Biochemist: The target is a TrmB N-terminal domain-containing transcription regulator protein from a Thermoproteota archaeon.

Target sequence: MPCKRKKKAGNKSEVDEVGMKILKVLAEINAPARCGEIAKKAGIPTCRVTGKLRSLANKGLVDKPEKGKYLISEAGMMLIK

Starting nanobody: QVQLVESGGGLVQAGGSLRLSCAASGFTSNLHEMWWYRQAPGKEREWVAAINSIGDLTWYADSVKGRFTISRDNAKNTVYLQMNSLKPEDTAVYYCNVKDHPSLYEVEDYWGQGTQVTVSA

Folding the sequences together gives this model.
Amino acid sequence: MPCKRKKKAGNKSEVDEVGMKILKVLAEINAPARCGEIAKKAGIPTCRVTGKLRSLANKGLVDKPEKGKYLISEAGMMLIK
Amino acid sequence: QVQLVESGGGLVQAGGSLRLSCAASGFTSNLHEMWWYRQAPGKEREWVAAINSIGDLTWYADSVKGRFTISRDNAKNTVYLQMNSLKPEDTAVYYCNVKDHPSLYEVEDYWGQGTQVTVSA
């Protein structure tokens, strides 16, 4: 069957207010940072930060250079501008 | 399709210097961060350095700060790792990695085949 099924116009961005706050905090740090540091600066519980970081990383908005450390990606920087 | 080819590895005495190159092609966008990783025998692959698309921001692992410098020449689509003050513990296969962004919310990882660096005491 040829794919004439129209593709649902996908939501390319599902970055909520928490995700945006995390990205802005990472941009301020601009160095590999642990979840605890991110949570403290963002004023967000660590458990929420951890889950949101996974989502942001899957979208390429956050990189994980080292185990347990996160760095804002260039795409993430562009998103918060 | 993105292709990465590392070169410049070799044998060098402790305290010496070596410059690695990573030639890249096939990017789908202007957003392509370039990274260096290394893996020593029996160890996990570890991050070394990263550089943004235009080359004005760089990041380094603590173990190499002050000794290694990452740079890029976008006219040649090539990333470099200048390694100075080499130590035997820097012995590893060095891998080039690019994080290419076809869109703002998509990322693709590409890896080179690696180049061997051996630092003798």
């Amino acid at each position: 069957m040829p794919c004439k099924r129209k593709k649902k116009a996908g939501n390319k961005s599902e970055v909520d207010e928490v995700g945006m706050k995390i990205l802005k905090v990472l941009a301020e740090i601009n160095a590999p940072a642990r979840c605890g540091e991110i949570a403290k600066k963002a004023g967000i519980p660590t458990c929420r930060v951890t889950g949101k970081l996974r989502s942001l990383a899957n979208k390429g908005l956050v990189d994980k250079p080292e185990k347990g450390k996160y760095l804002i990606s260039e795409a993430g920087m562009m998103l918060i501008k | 399709q993105v292709q990465l080819v590392e070169s410049g590895g070799g044998l060098v005495q402790a305290g010496g210097s070596l410059r690695l190159s990573c030639a890249a092609s096939g990017f789908t966008s202007n957003l392509h961060e370039m990274w260096w990783y290394r893996q020593a025998p029996g160890k996990e692959r570890e991050w070394v350095a990263a550089i943004n698309s235009i080359g004005d921001l760089t990041w380094y692992a603590d173990s190499v700060k002050g000794r290694f410098t990452i740079s890029r020449d976008n006219a040649k689509n090539t990333v470099y790792l200048q390694m100075n003050s080499l130590k035997p513990e820097d012995t590893a296969v060095y891998y080039c990695n690019v994080k290419d962004h076809p869109s703002l919310y998509e990322v693709e990882d590409y890896w080179g085949q690696g180049t061997q660096v051996t630092v003798s005491a």

Structural biologist: Nothing here is measured; every structure and effect on binding is a model's prediction.

Biochemist: Numbering each chain sequentially, would valine in place of the binder's Leu31 and tyrosine in place of Glu33 mature affinity?

Structural biologist: No, predicted affinity erodes sharply. In CDR1, Leu31 rests against the target's Glu74, Ala75 and Met78, while Glu33 hydrogen-bonds to the Glu74 backbone despite nearby negative charges. The mutant has no reliable placement, and neither swap can be singled out.

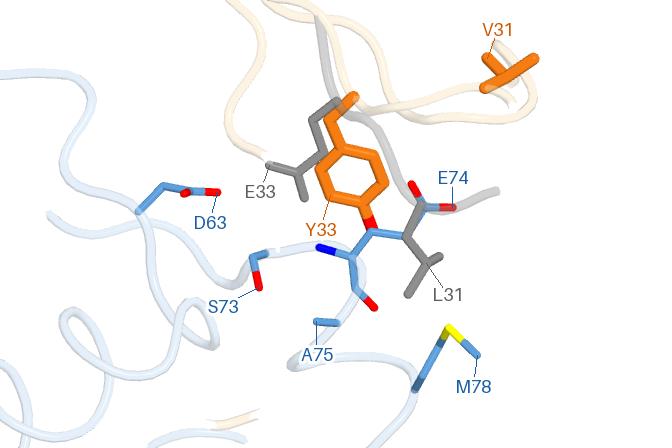
Valine at 31 and tyrosine at 33, overlaid on the earlier pose near Glu74 and Met78, with old side chains gray, new ones orange and target residues blue. The close-ups each come from a single predicted structure, whose polar contacts are dashed; the text counts only contacts that most of the models share.

Biochemist: Does aspartate in place of Ser53 improve or spoil binding?

Structural biologist: It is predicted to spoil it badly. This CDR2 serine hydrogen-bonds to the target's Glu74 through backbone and side chain. The mutant docks uncertainly, plausibly because two carboxylates repel.

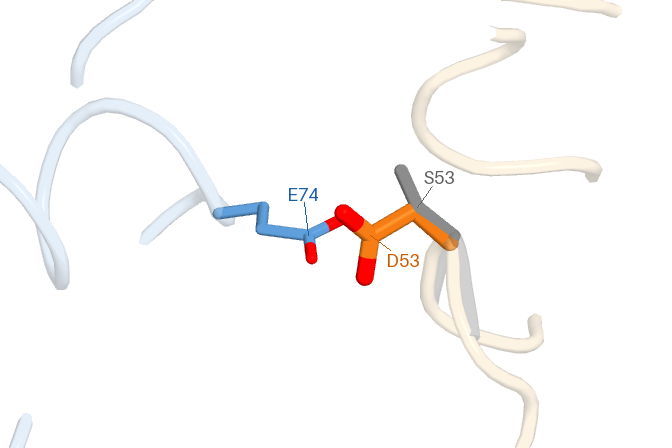
Aspartate at 53, overlaid on the earlier pose beside target Glu74.

Biochemist: With aspartate in place of Glu33 and valine in place of Leu57, should we expect improvement?

Structural biologist: No, expect a steep decline, with no dependable pose. Aspartate may be too short to preserve Glu33's fit against the target's Ser73 and Glu74. Leu57 has no stable contact, but its swap could still contribute.

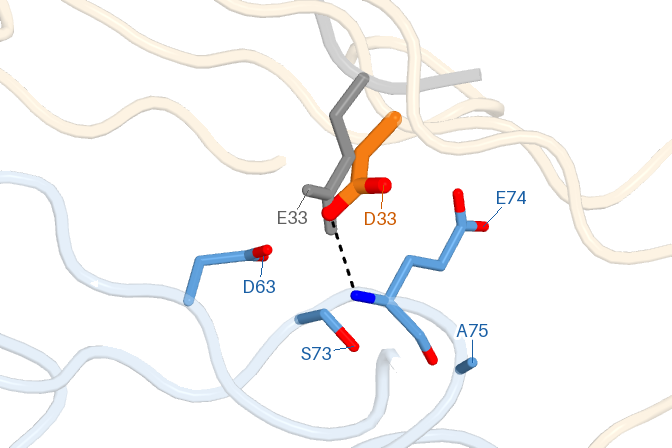
Aspartate at 33 near target Asp63, Ser73 and Glu74.

Biochemist: Would aspartate in place of Tyr105 mature affinity?

Structural biologist: No, predicted affinity falls. This CDR3 ring lies against the target's Ser13, Leu61 and Leu79. A small charged group probably covers those leucines poorly, though the new pose is too uncertain to tell.

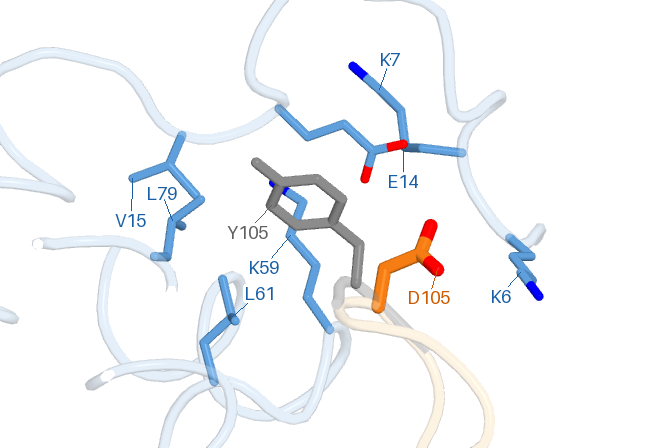
Aspartate at 105 near target Leu61 and Leu79.

Biochemist: Do aspartate in place of Ser53, isoleucine in place of Ser103 and arginine in place of Tyr105 help or hurt?

Structural biologist: They hurt badly in the prediction, leaving no trustworthy pose. Ser103 has no lasting contact, and Tyr105's ring is gone, but Asp53 alone is already enough for such a drop.

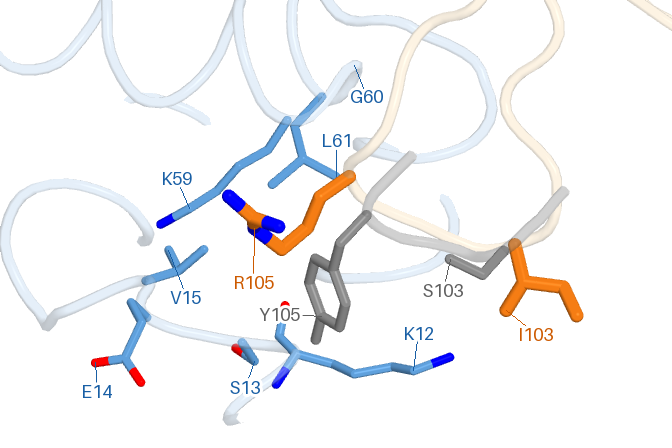
Arginine at 105 and isoleucine at 103, overlaid on the earlier pose near target Glu14 and Leu61.

Biochemist: Should we expect gains from phenylalanine in place of Leu31, arginine in place of Glu33 and asparagine in place of Trp59?

Structural biologist: No, expect a large decline, with docking unresolved. Arginine might seem suited to the target's Asp63 and Glu74, but both CDR1 contact residues change, and so does CDR2's Trp59, which hydrogen-bonds to the target's Asn30 and leans on Leu71. The starting design remains the current lead.

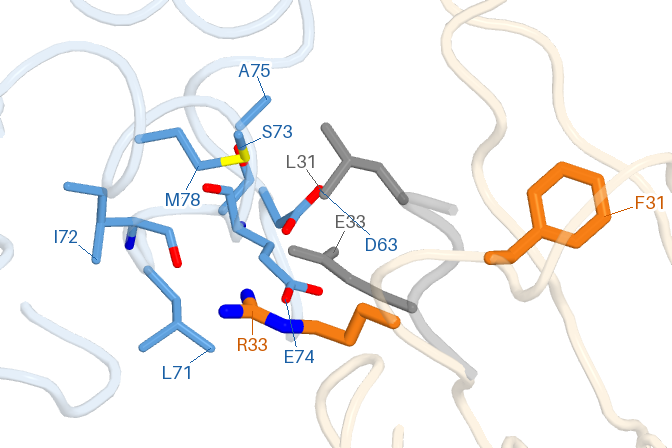
Arginine at 33 and phenylalanine at 31, overlaid on the earlier pose near target Asp63 and Glu74.

Biochemist: Would phenylalanine in place of Trp35, tyrosine in place of Asn52 and threonine in place of Gly55 mature affinity?

Structural biologist: Yes, predicted affinity rises greatly, and this becomes the current lead. In CDR2, Asn52 only grazes the target's Glu74, whereas tyrosine hydrogen-bonds to Asp63 and the Ile72 backbone and lies across Ser73, Glu74 and Met77. Thr55 and the Ile54 backbone add hydrogen bonds to Glu74. In CDR1, Phe35 keeps the target's Asp63 but gives up Pro65, which framework Tyr37 now engages. The swaps share the credit.

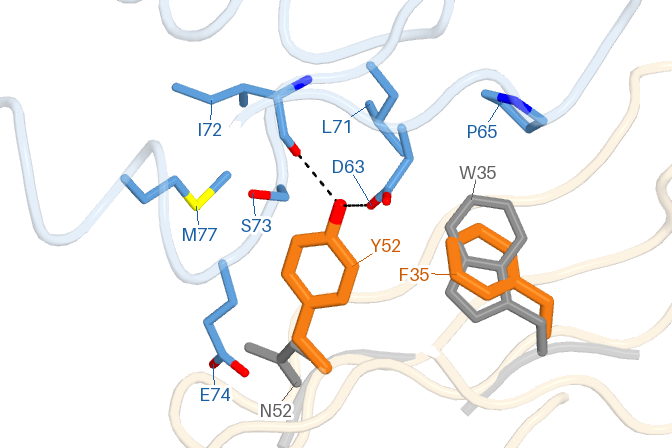
Tyrosine at 52 and phenylalanine at 35 near target Asp63, Pro65 and Ile72.

Biochemist: Does phenylalanine in place of Tyr105 improve or spoil binding?

Structural biologist: It improves predicted binding and joins the current lead. The ring keeps the target's Leu61 and Leu79, trading Ser13 for Asn11 and Glu14. The hydroxyl seems dispensable on this greasy patch.

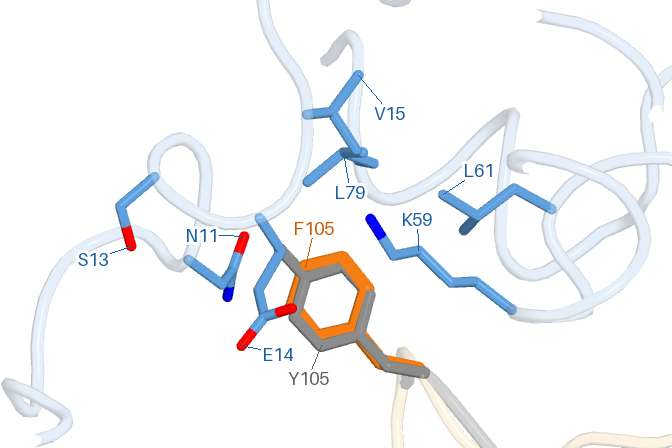
Phenylalanine at 105 near target Glu14, Leu61 and Leu79.

Biochemist: With tryptophan in place of Phe35, glycine in place of Ser103 and isoleucine in place of Leu104, should we expect improvement?

Structural biologist: No, expect no meaningful change, so the current lead stays. Trp35 regains the target's Pro65, but Tyr37 loses its hydrogen bond there. In CDR3, Ile104 keeps the target's Leu79 but drops Ala75, and position 103 still makes no lasting contact.

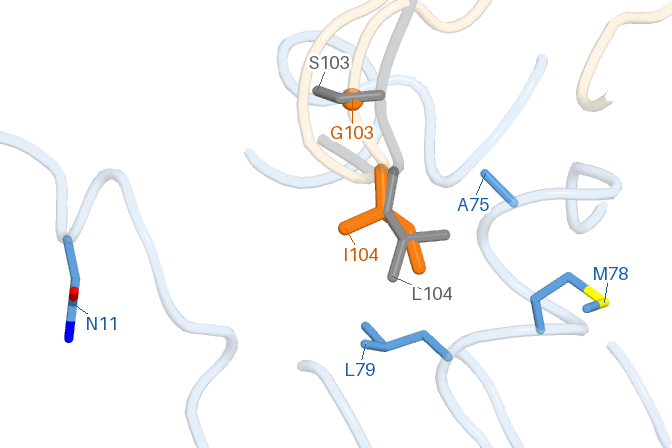
Isoleucine at 104 and glycine at 103 near target Ala75 and Leu79.

Biochemist: Would glutamine in place of Glu106 mature affinity?

Structural biologist: No, predicted affinity stays flat, and the swap is dropped. Either side chain merely brushes the target's Lys59, so this CDR3 charge probably matters little.

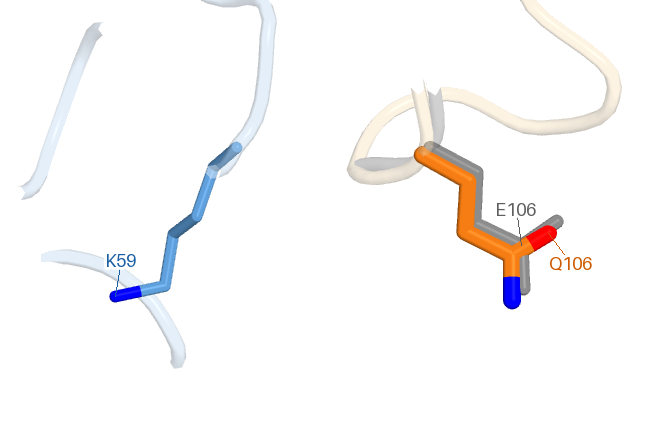
Glutamine at 106 beside target Lys59.

Biochemist: Do serine in place of Thr55 and lysine in place of Leu57 help or hurt?

Structural biologist: They help in the prediction, and both enter the current lead. Serine keeps threonine's hydrogen bonds to the target's Glu74, and lysine lies on Met77, as leucine does by this stage. Tyr52 gains packing on the target's Ile72, while Ser53 loses its side-chain bond. The contacts don't clearly explain the gain, though added positive charge near Glu74 may contribute.

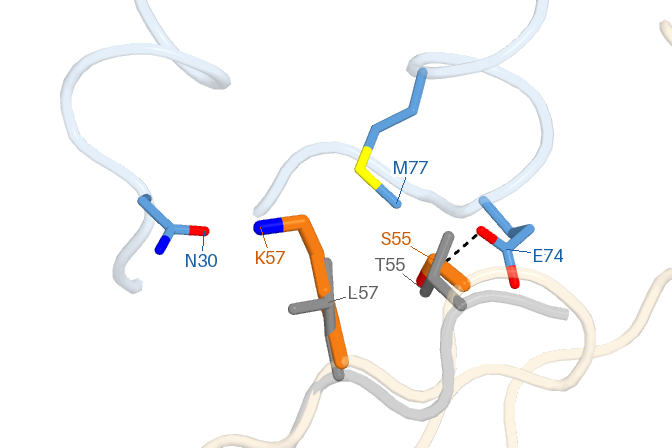
Serine at 55 and lysine at 57 near target Glu74 and Met77.

Biochemist: Should we expect improvement from alanine in place of Phe105?

Structural biologist: No, expect a severe decline. The ring's contacts with the target's Glu14, Leu61 and Leu79 vanish, and alanine only skims Lys59. Together with the aspartate result, this suggests the patch needs a large nonpolar surface.

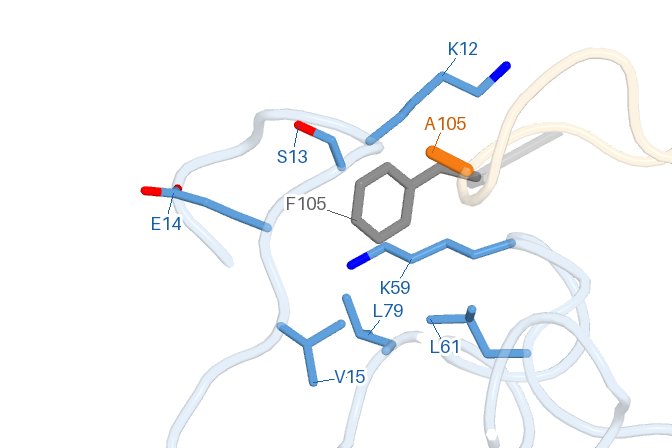
Alanine at 105 near target Lys59, Leu61 and Leu79.

Biochemist: Would tryptophan in place of Phe35 and phenylalanine in place of Leu104 mature affinity?

Structural biologist: No, predicted affinity holds level, and neither is kept. Phe104 extends from the target's Ala75 to Met78 and Leu79. Trp35 reaches Pro65, but Tyr37 lets go of it, so gains and losses may cancel.

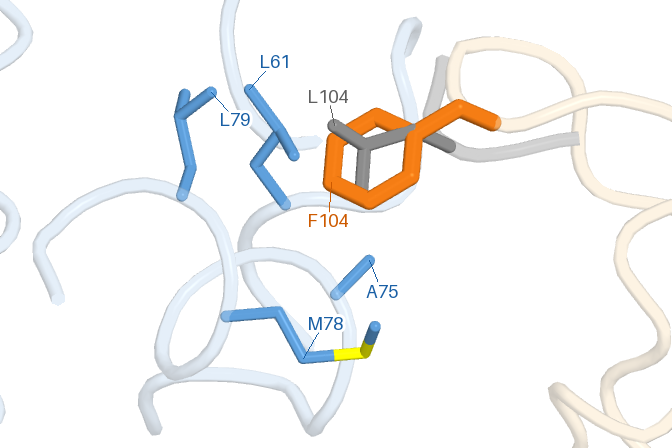
Phenylalanine at 104 near target Ala75, Met78 and Leu79.

Biochemist: Do valine in place of Leu31, tyrosine in place of Ile54 and asparagine in place of Lys99 improve or spoil binding?

Structural biologist: They spoil predicted binding badly. Shorter Val31 loses the target's Ala75, Tyr54 keeps isoleucine's contacts with Glu74, and CDR3's Asn99 hydrogen-bonds to Asp63, which lysine hardly reaches. Losing leucine's fit or lysine's charge could matter, but the contacts scarcely explain so large a fall.

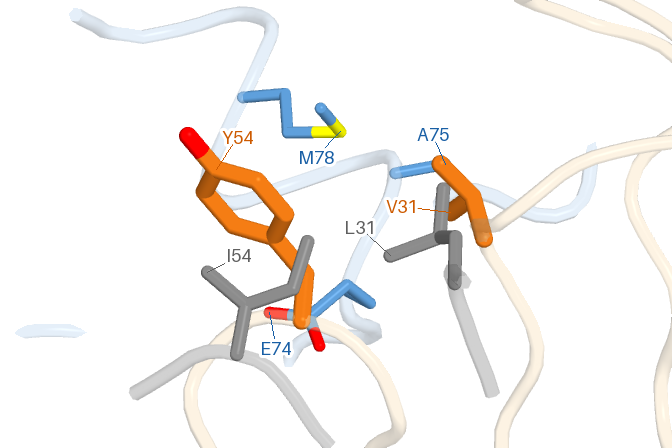
Valine at 31 and tyrosine at 54 near target Glu74, Ala75 and Met78.

Biochemist: With tryptophan in place of Phe35, alanine in place of Thr58 and phenylalanine in place of Leu104, should we expect improvement?

Structural biologist: No, expect little change, so the current lead stands. Trp35 and Phe104 again broaden their contacts, while Tyr37 stops packing on the target's Pro65 and Leu31 leaves Met78. Neither residue at CDR2 position 58 steadily touches the target.

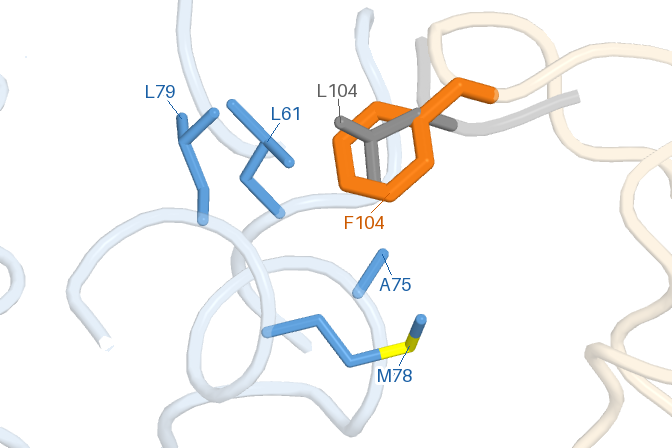
Phenylalanine at 104 beside target Leu61, Met78 and Leu79.

Biochemist: Would aspartate in place of Glu33, serine in place of Tyr52 and phenylalanine in place of Ser53 mature affinity?

Structural biologist: No, predicted affinity erodes. Ser52 lacks tyrosine's hydrogen bonds to the target's Asp63 and Ile72 and most of its packing, a likely cause, though not an isolated one. Asp33 and Phe53 keep their hydrogen bonds with Glu74, but Asp33 now brings its charge close to that acid.

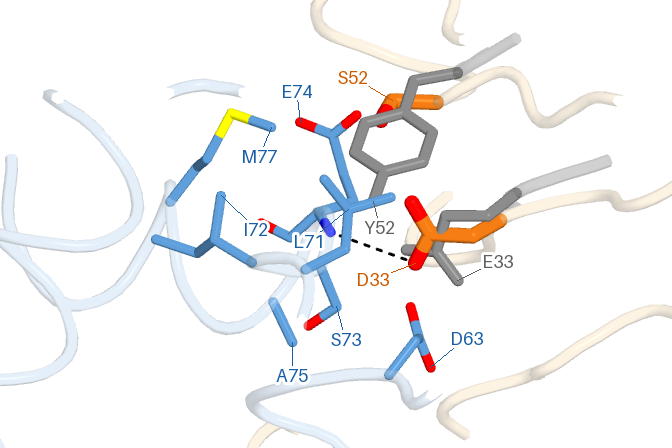
Aspartate at 33 and serine at 52 near target Asp63, Ile72 and Glu74.

Biochemist: Do tyrosine in place of Ile54, histidine in place of Ser55 and threonine in place of His101 help or hurt?

Structural biologist: They hurt predicted binding. Tyr54 and His55 preserve the hydrogen bonds to the target's Glu74 and reach Met78. In CDR3, however, Thr101 gives up histidine's packing on the target's Gly60 and Ala75, and Leu31 also slips off Ala75. Those losses may outweigh the additions.

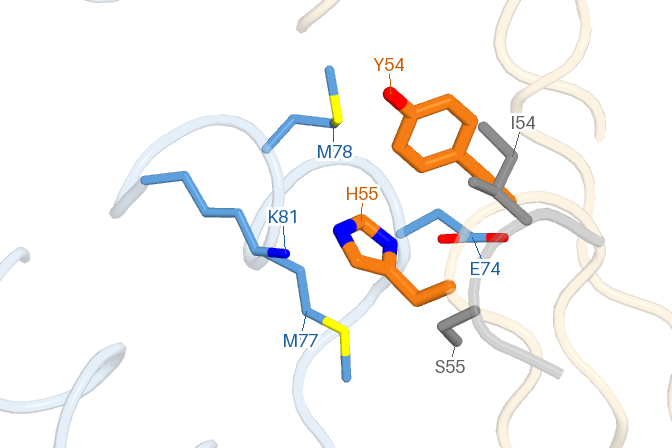
Histidine at 55 and tyrosine at 54 near target Glu74 and Met78, with the old binder overlaid on the new pose.

Biochemist: Should we expect gains from serine in place of Leu31, arginine in place of Ser53 and serine in place of Lys99?

Structural biologist: No, expect a heavy decline, with no convincing pose. Arginine could in principle pair with the target's Glu74, but the mutant also sheds Leu31's nonpolar bulk and Lys99's charge near Asp63. The cause remains open.

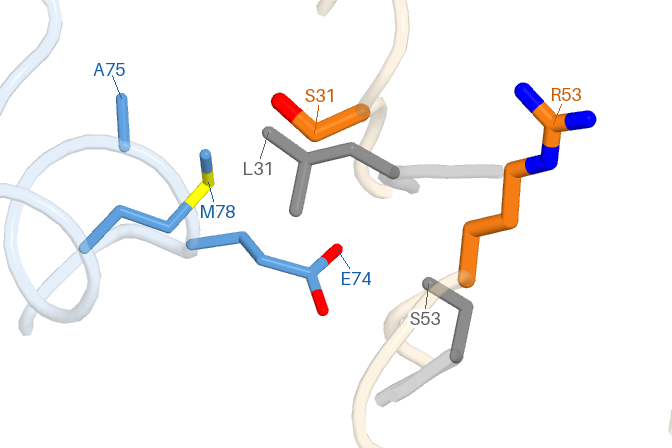
Serine at 31 and arginine at 53 near target Glu74, Ala75 and Met78.

Biochemist: Would arginine in place of Leu31 mature affinity?

Structural biologist: No, predicted affinity drops sharply. Arginine keeps only the target's Met78, losing Ala75 and Glu74 and forming no salt bridge. This lone swap suggests that leucine's shape and nonpolar character matter more here than an opposite charge.

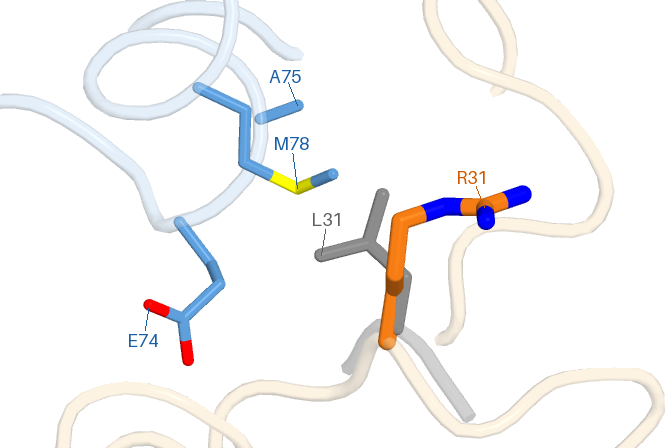
Arginine at 31 near target Glu74, Ala75 and Met78.

Biochemist: Which design comes out best?

Structural biologist: The one carrying Phe35, Tyr52, Ser55, Lys57 and Phe105. It is predicted to bind far better than the start, with a confidently modelled interface.

Its sequence: QVQLVESGGGLVQAGGSLRLSCAASGFTSNLHEMFWYRQAPGKEREWVAAIYSISDKTWYADSVKGRFTISRDNAKNTVYLQMNSLKPEDTAVYYCNVKDHPSLFEVEDYWGQGTQVTVSA

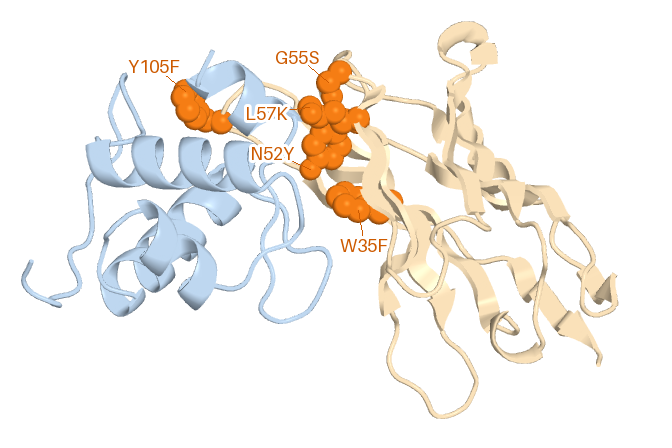
The final complex, target pale blue and binder pale orange, with side chains changed from the start as orange spheres.

Biochemist: What does this target want from a binder?

Structural biologist: The predictions favor hydrogen-bond donors around the target's Glu74, supplied by the binder's backbone at 53 to 55 and a small hydroxyl at 55, with nonpolar packing nearby. Single swaps point most clearly to leucine at 31, against the target's Ala75 and Met78, and phenylalanine at 105, over Leu61 and Leu79. Combined swaps support tyrosine at 52, bridging the target's Asp63 and Ile72, and lysine at 57, on Met77.

The binder's Glu33, Trp59 and His101 look worth keeping, though none is changed alone, and framework Tyr37 and Trp47 cover the target's Pro65. Positions 35, 58, 103, 104 and 106 appear tolerant of the swaps tried. The predictions argue against an acid at 53, arginine at 31, and a small or acidic side chain at 105.